The target was a bacterial HEPN domain-containing protein.

Target sequence: MAYSDRFVSTDDLVSHLQPVVTALVDESLKSKYAGFLAVNAVTVYELAIKDIFNEFANKKNSVFGFFAEKYFAQINGRIVLKDLKGQHVKSFGNKYLEKFEKKLQKREKAVLTTLRKDVRSCYSNLIICRHKYVHAGAPTLSFNEVVENYRIGKEVIHSLYEAMQR

Starting minibinder sequence: MERQVRAFLALHDDELDRIFASNEYDPEGLATLEQLLEAFFAQHGIEDPDKRLRAWALFALYFMEAIEDVEEEARGGVPKRKARR

Here is the predicted structure of the unmutated complex.
Amino acid sequence: MAYSDRFVSTDDLVSHLQPVVTALVDESLKSKYAGFLAVNAVTVYELAIKDIFNEFANKKNSVFGFFAEKYFAQINGRIVLKDLKGQHVKSFGNKYLEKFEKKLQKREKAVLTTLRKDVRSCYSNLIICRHKYVHAGAPTLSFNEVVENYRIGKEVIHSLYEAMQR
Amino acid sequence: MERQVRAFLALHDDELDRIFASNEYDPEGLATLEQLLEAFFAQHGIEDPDKRLRAWALFALYFMEAIEDVEEEARGGVPKRKARR
Repeated sequence: MAYSDRFVSTDDLVSHLQPVVTALVDESLKSKYAGFLAVNAVTVYELAIKDIFNEFANKKNSVFGFFAEKYFAQINGRIVLKDLKGQHVKSFGNKYLEKFEKKLQKREKAVLTTLRKDVRSCYSNLIICRHKYVHAGAPTLSFNEVVENYRIGKEVIHSLYEAMQR
Repeated sequence: MERQVRAFLALHDDELDRIFASNEYDPEGLATLEQLLEAFFAQHGIEDPDKRLRAWALFALYFMEAIEDVEEEARGGVPKRKARR
């Protein structure tokens, strides 16, 4: 299963919900749809990140791969960029942290040039939105902002995959 | 914590080398890796989940070095763990 297969469920959800939310006039209900989408989006990010690490670890060594899989199954919710870099990528060595930084910077420059958006901010704002919705019922992004941040924030995960290929 | 993890795992290098020399399914090897982690927790009184997560990361780093060292020895090179001694 490719890590990008995880995005299909959220991409389908966006396609289904977009016309529903567009037709709504109730701002409270629009906000609940934004929160629901943010929860689903962060969940598929978590699953994709786990798939990338598990594929890498299993390719390095089978026993190590099983050890890593059992561990990553238990670390849900720890994908803010600080933890992704400093805890998870670094656990495979500084080489991979350096590769991740380089791949991410390249994608950041491209997105800033073409869309005038900051990849790191979109990734972080999506996670914050999910957090605020879950803990306070108050998502920090509109539905359209969640969709946009989800789509742009994927570049963090694509950068991770490219870094973890060798 | 990193010095403690490295000192602990260095005592088991021969076992790690044996485990990582094979790329086949090895449930006994997996159990050994898990037992080493639990033994480290017990020896150092680590119960806090955040500290356990950090210890896991340091174990993974050491295991990556062990895997690379086995690969390097297979190529006739000098393993990193031995080069640091």

Every structure and binding outcome here came from computation, and none was measured.

## Design 1: L30A

We begin in the binder's second helix, where L30 rested against the target's F66 and F67. Upon L30A, the complex was predicted to form more readily, and this became the running best. Alanine kept only F66, while the binder's N23 and E24 gained backbone hydrogen bonds to target S62. Perhaps the smaller side chain let that loop settle closer.

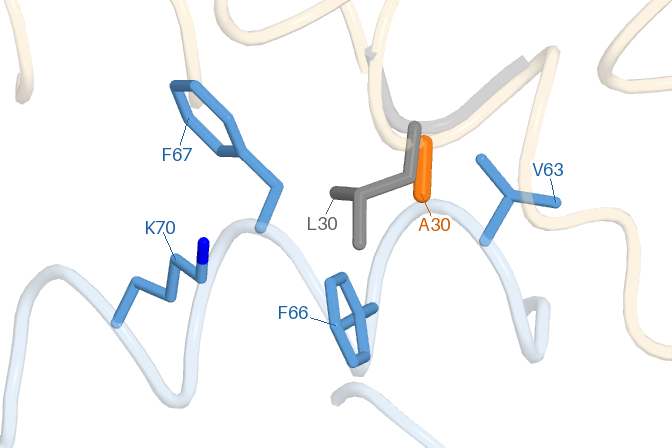
L30A beside target V63, F66, F67 and K70, with the old side chain gray, the new one orange and the target's residues blue. In every panel, a dashed line is a polar contact in that particular model; the discussion ignores those that don't recur across predictions.

## Design 2: W56H

In the binder's third helix, W56 lay against target F67, A68, Y71 and F72. With W56H, predicted binding improved, and we carried it forward. Histidine touched F67, K70 and Y71 and hydrogen-bonded to Q74 and the F67 backbone. A compact ring with polar nitrogens apparently suited this partly polar spot.

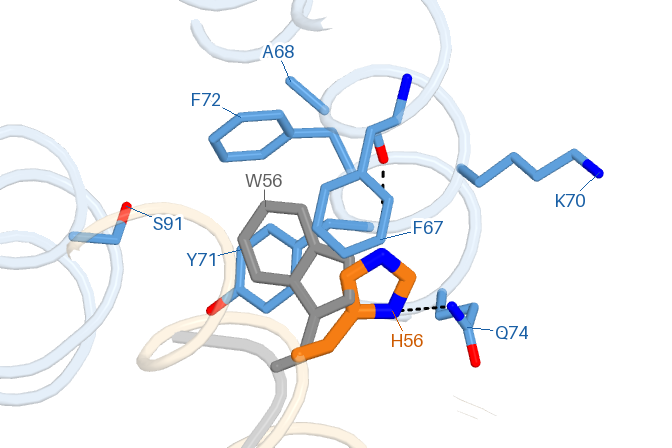
W56H among target F67, A68, K70, Y71, F72 and Q74.

## Design 3: A30Q and D50W

The binder's A30 touched target F66, and its D50 formed a salt bridge with target R78. Between the running best and the A30Q/D50W variant, the predictions favored neither, so the running best stayed. Glutamine added target V63, and tryptophan lay against R78, possibly making up for the lost charge pair.

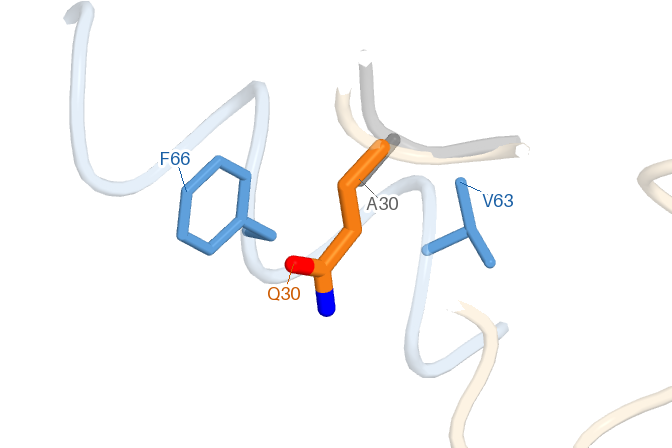
A30Q with target V63 and F66.

## Design 4: H56I

Binder H56 had both packing contacts and hydrogen bonds, the latter to target F67 and Q74. Upon H56I, the modelled complex formed less readily, and histidine stayed. Isoleucine reached F67 and Y71, but its hydrocarbon side chain cannot hydrogen-bond, which may explain the drop.

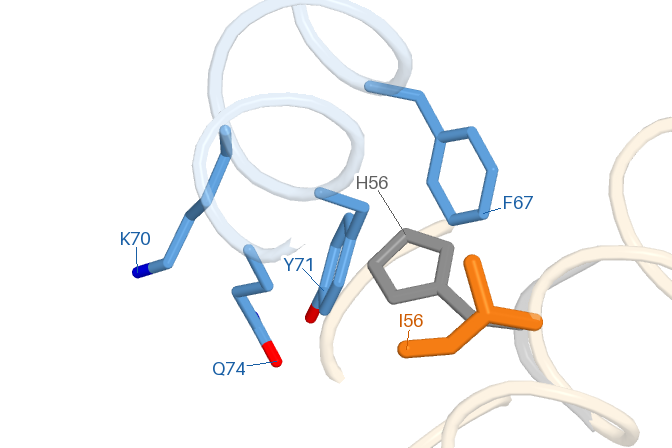
H56I near target F67, K70, Y71 and Q74.

## Design 5: L53T and A57M

Binder L53 sat against target Y71, Q74, I75 and R78, while binder A57 touched Y71. With L53T and A57M, binding was expected to be far poorer, and both were dropped. Threonine only grazed the target, methionine met Q87 and S91 instead of Y71, and binder H56 lost its hydrogen bonds. Either substitution could have unseated the helix.

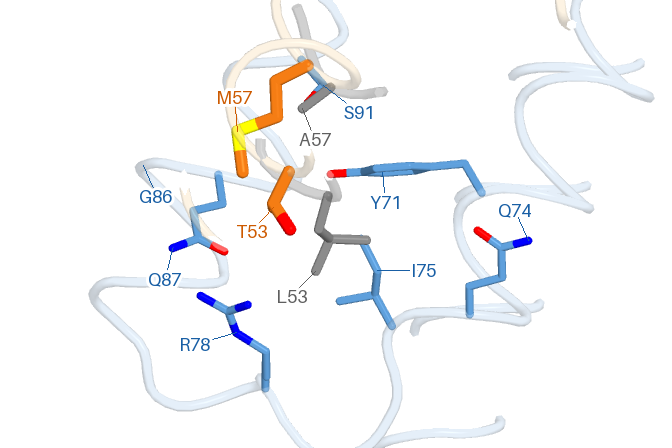
L53T and A57M near target Y71, Q74, I75, R78, Q87 and S91.

## Design 6: L53H

Here L53H alone replaced the leucine lying across that same target patch. Of the two designs, the better predicted binder was the running best, which we kept. Histidine retained Y71, Q74 and R78 but lost I75, and binder H56 lost its bond to Q74. A polar ring probably suited this position less than a nonpolar side chain.

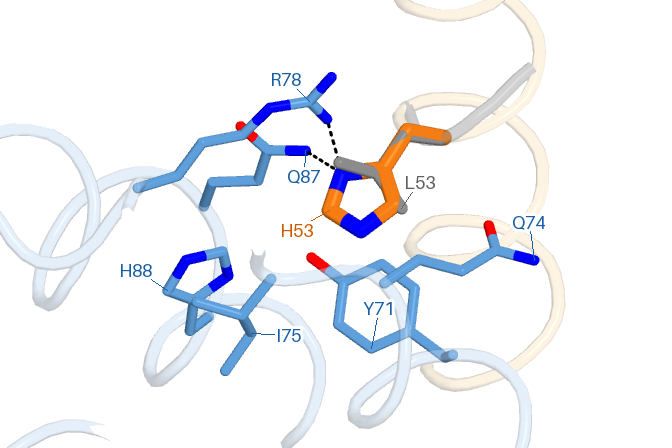
L53H with target Y71, Q74, I75 and R78.

## Design 7: H56N

Back to binder H56, nestled against target F67, K70 and Y71. Upon H56N, the complex was computed to form less readily, so histidine again stayed. Asparagine touched only Y71 and made neither hydrogen bond. Polarity alone seemed insufficient without the ring's reach and shape.

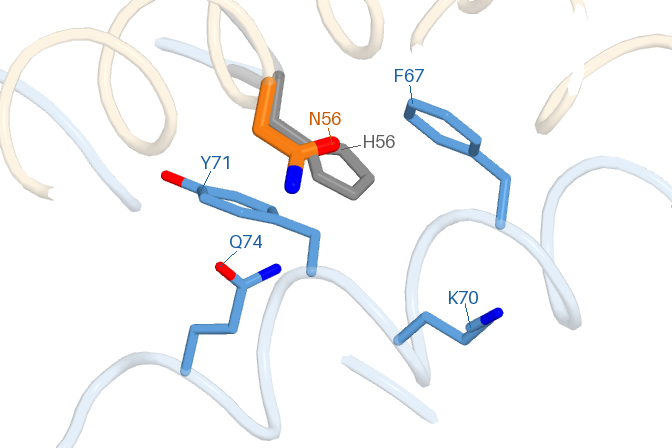
H56N beside target F67, K70, Y71 and Q74.

## Design 8: I67H

Farther along the binder's third helix, I67 contacted target N61 and F64. With I67H, predicted binding was much poorer, and we kept isoleucine. Histidine hydrogen-bonded to the target's K60 backbone but left F64, and binder H56 lost its bond to target F67. The new bond likely could not replace hydrophobic contact with F64.

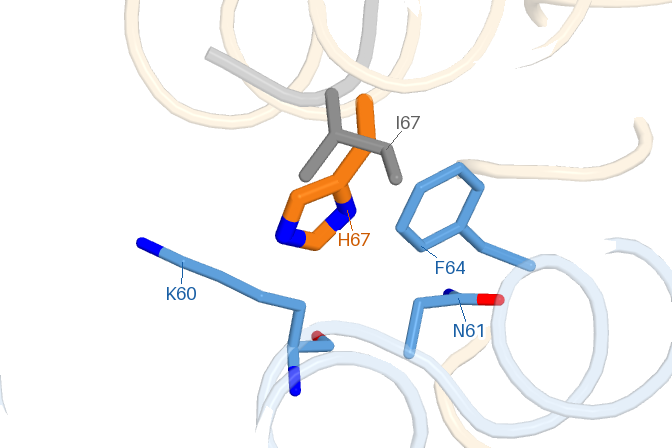
I67H near target K60, N61 and F64.

## Design 9: E34N

In the binder's second helix, E34 leaned on target F67 and K70. Neither the E34N variant nor the running best was the better predicted binder, so glutamate stayed. The shorter, neutral asparagine scarcely reached either residue, suggesting those contacts contributed little.

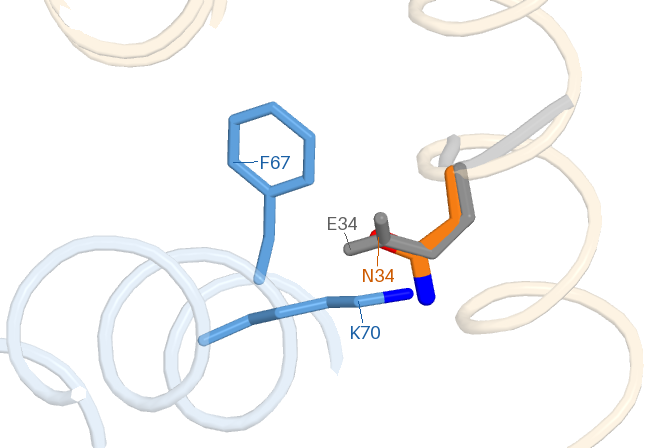
E34N with target F67 and K70.

## Design 10: E34Q and A60M

Binder E34 still touched target F67 and K70, and binder A60 touched only F64. Upon E34Q and A60M, the complex was predicted to form more readily, giving a new running best. Glutamine kept K70, while methionine reached F64, F67, A68, Y71, F72, S91 and F92. Filling that aromatic pocket with a flexible, nonpolar chain plausibly helped, though neither substitution was tested alone. Binder H56 lost its bond to target Q74, so that bond appeared dispensable.

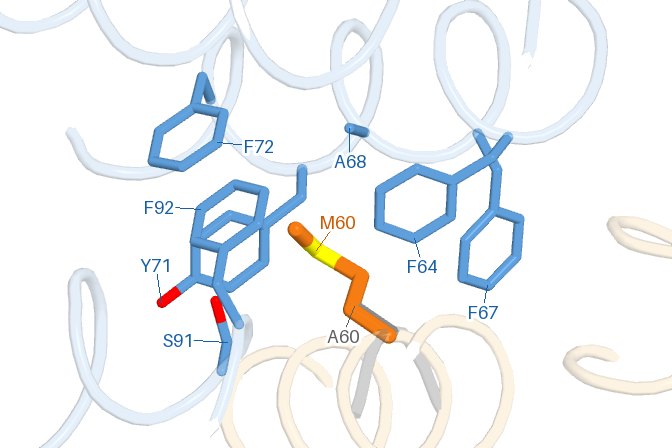
A60M among target F64, F67, A68, Y71, F72, S91 and F92.

## Design 11: S22H and L37V

Binder S22 made a backbone hydrogen bond to target N61, and binder L37 touched F67. With S22H and L37V, binding was expected to be comparable, and neither was adopted. Both contacts survived, presumably because the bond needed no particular side chain and valine still reached F67.

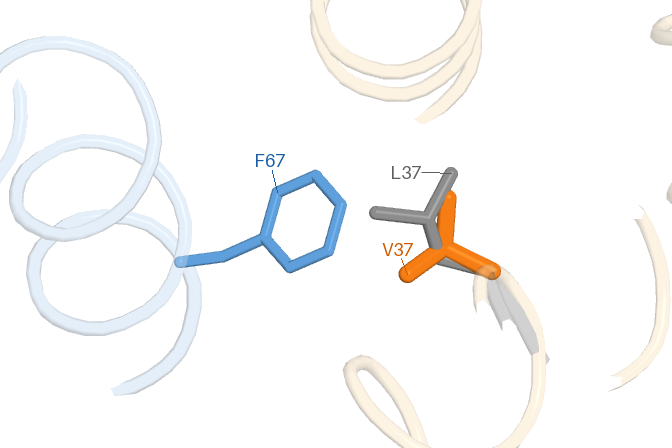
L37V beside target F67.

## Design 12: A57S and L61S

Binder A57 now touched target Y71 and Q87, while binder L61 contacted S91 and shared a backbone hydrogen bond with it. The predictions placed the A57S/L61S variant level with the running best, which stayed. S57 added hydrogen bonds to target Q87 and S91, and S61 kept only the backbone bond. The polar gains may have been offset by lost packing or the cost of shedding water.

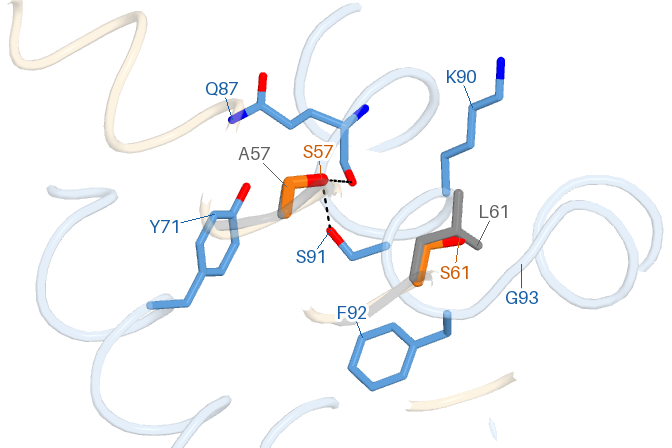
A57S and L61S near target Y71, Q87 and S91.

## Design 13: F20A and L33I

Binder F20 lay against target N61 and F64, and binder L33 against V63 and F67. Upon F20A and L33I, the modelled complex formed about as readily, and we kept neither. Isoleucine held only F67, and alanine gave up its packing, but binder positions 19 and 20 gained backbone hydrogen bonds to N61, perhaps compensating.

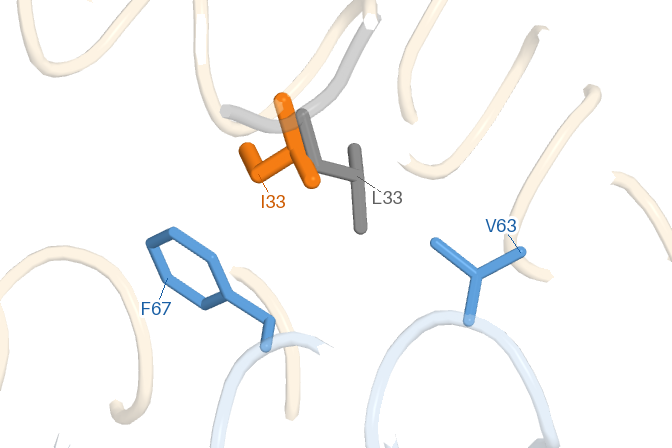
L33I with target V63 and F67.

## Design 14: N23S and E71Q

The binder's N23 hydrogen-bonded to target S62, while its E71 merely brushed K60. With N23S and E71Q, predicted binding was comparable, so the running best stood. Serine kept the bond from its own backbone, and glutamine remained just as distant from K60. Neither original side chain seemed essential.

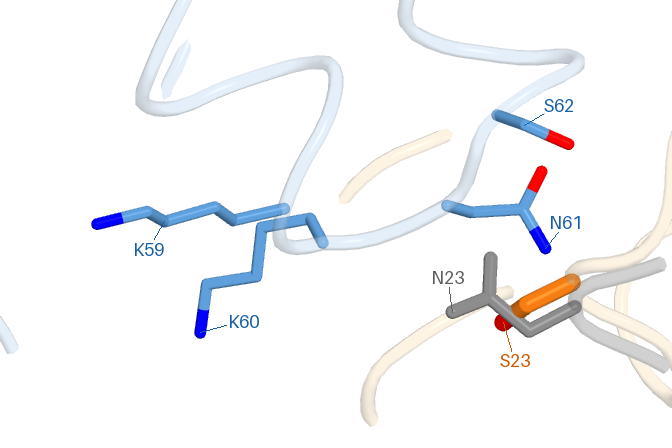
N23S near target K60, N61 and S62.

## Design 15: I19Y and E68N

Binder I19 touched target V63, and binder E68 only skimmed Y96. Of the running best and the I19Y/E68N variant, neither was predicted to bind better, and nothing was carried forward. Tyrosine left V63, while asparagine hydrogen-bonded to target K60. These changes may have cancelled, or both may have been minor.

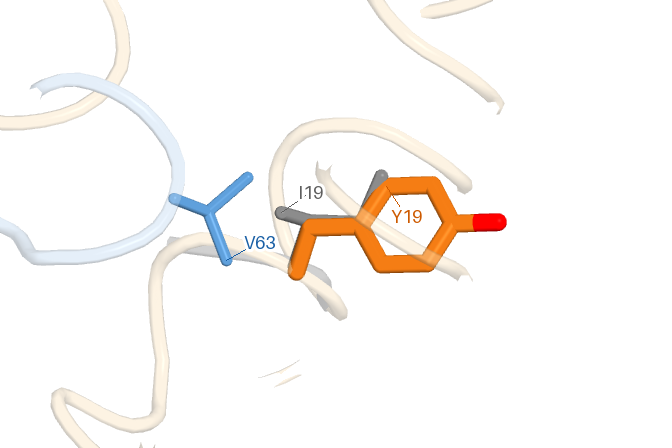
I19Y beside target V63.

## Design 16: L53F

We returned to binder L53, still against target Y71, Q74, I75 and R78. Upon L53F, the complex was computed to form as readily, and leucine stayed. Phenylalanine traded I75 for H88. Histidine had also lost I75, in an earlier background, so nonpolar bulk probably mattered more than that particular contact.

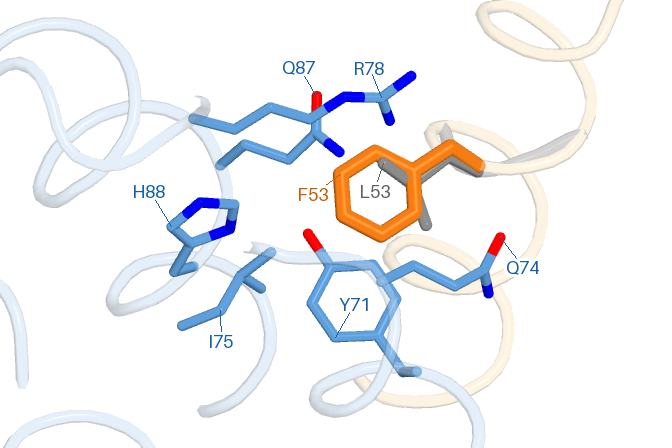
L53F among target Y71, Q74, I75, R78 and H88.

## Design 17: E68A

Binder E68 made only glancing contact with target Y96. With E68A, binding was expected to be similar, and the running best was unchanged. Alanine had no consistent partner, as we might expect at the rim of an interface.

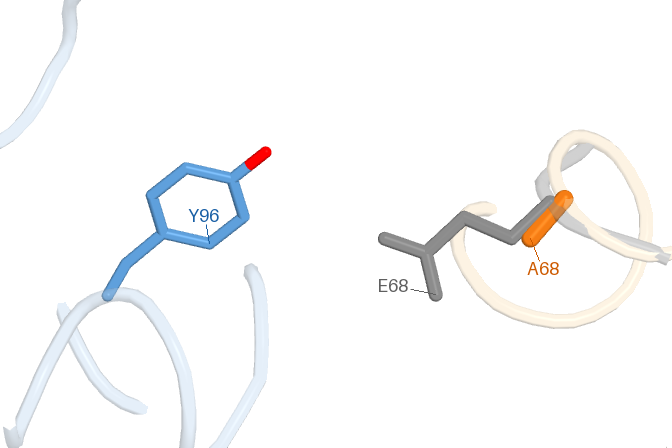
E68A near target Y96.

## Design 18: L61E

Binder L61 met target S91 through packing and a backbone hydrogen bond. Between the L61E variant and the running best, the predictions favored neither, so leucine remained. Glutamate kept both contacts and added a salt bridge to target K90, which may have been too exposed to water to contribute much.

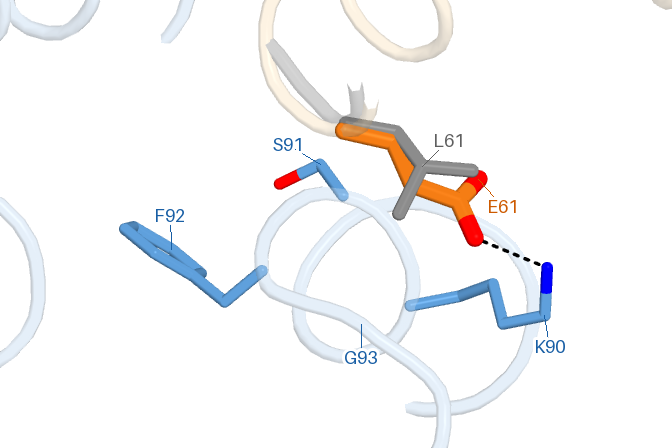
L61E with target K90 and S91.

## What the target wanted

The best design overall carried L30A, E34Q, W56H and A60M. It was predicted to bind far better than the start, with a confidently modelled interface.

Final sequence: MERQVRAFLALHDDELDRIFASNEYDPEGAATLQQLLEAFFAQHGIEDPDKRLRAHALFMLYFMEAIEDVEEEARGGVPKRKARR

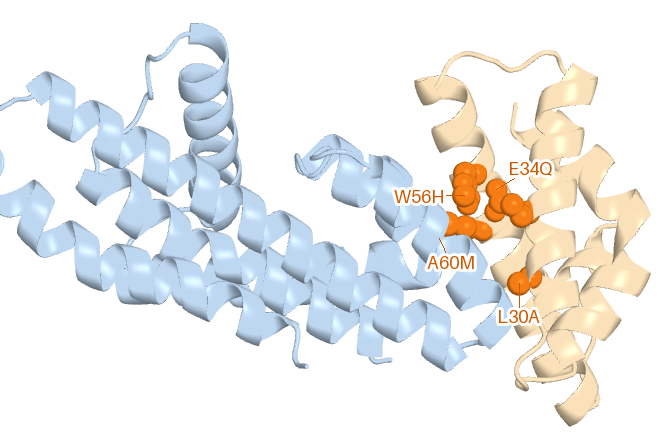
The final complex, with the target pale blue, the binder pale orange and side chains that differ from the start as orange spheres.

The predictions favored a binder whose third helix covered the target's aromatic patch of F64, F67, Y71, F72 and F92. On that helix, they favored leucine or phenylalanine at 53, histidine at 56, methionine at 60 (tested only with E34Q) and hydrophobic isoleucine at 67. Binder F63 and M64 also lined the patch but were never varied. Nearby, alanine was preferred to leucine at 30, and binder residues 22 to 24 held target N61 and S62 largely through backbone hydrogen bonds.

The predictions disfavored histidine at binder positions 53 and 67, tryptophan, isoleucine or asparagine in place of H56, and the pairing of L53T with A57M. Designs that added hydrogen bonds or a salt bridge at the rim, at 57, 61 or 68, brought no predicted gain.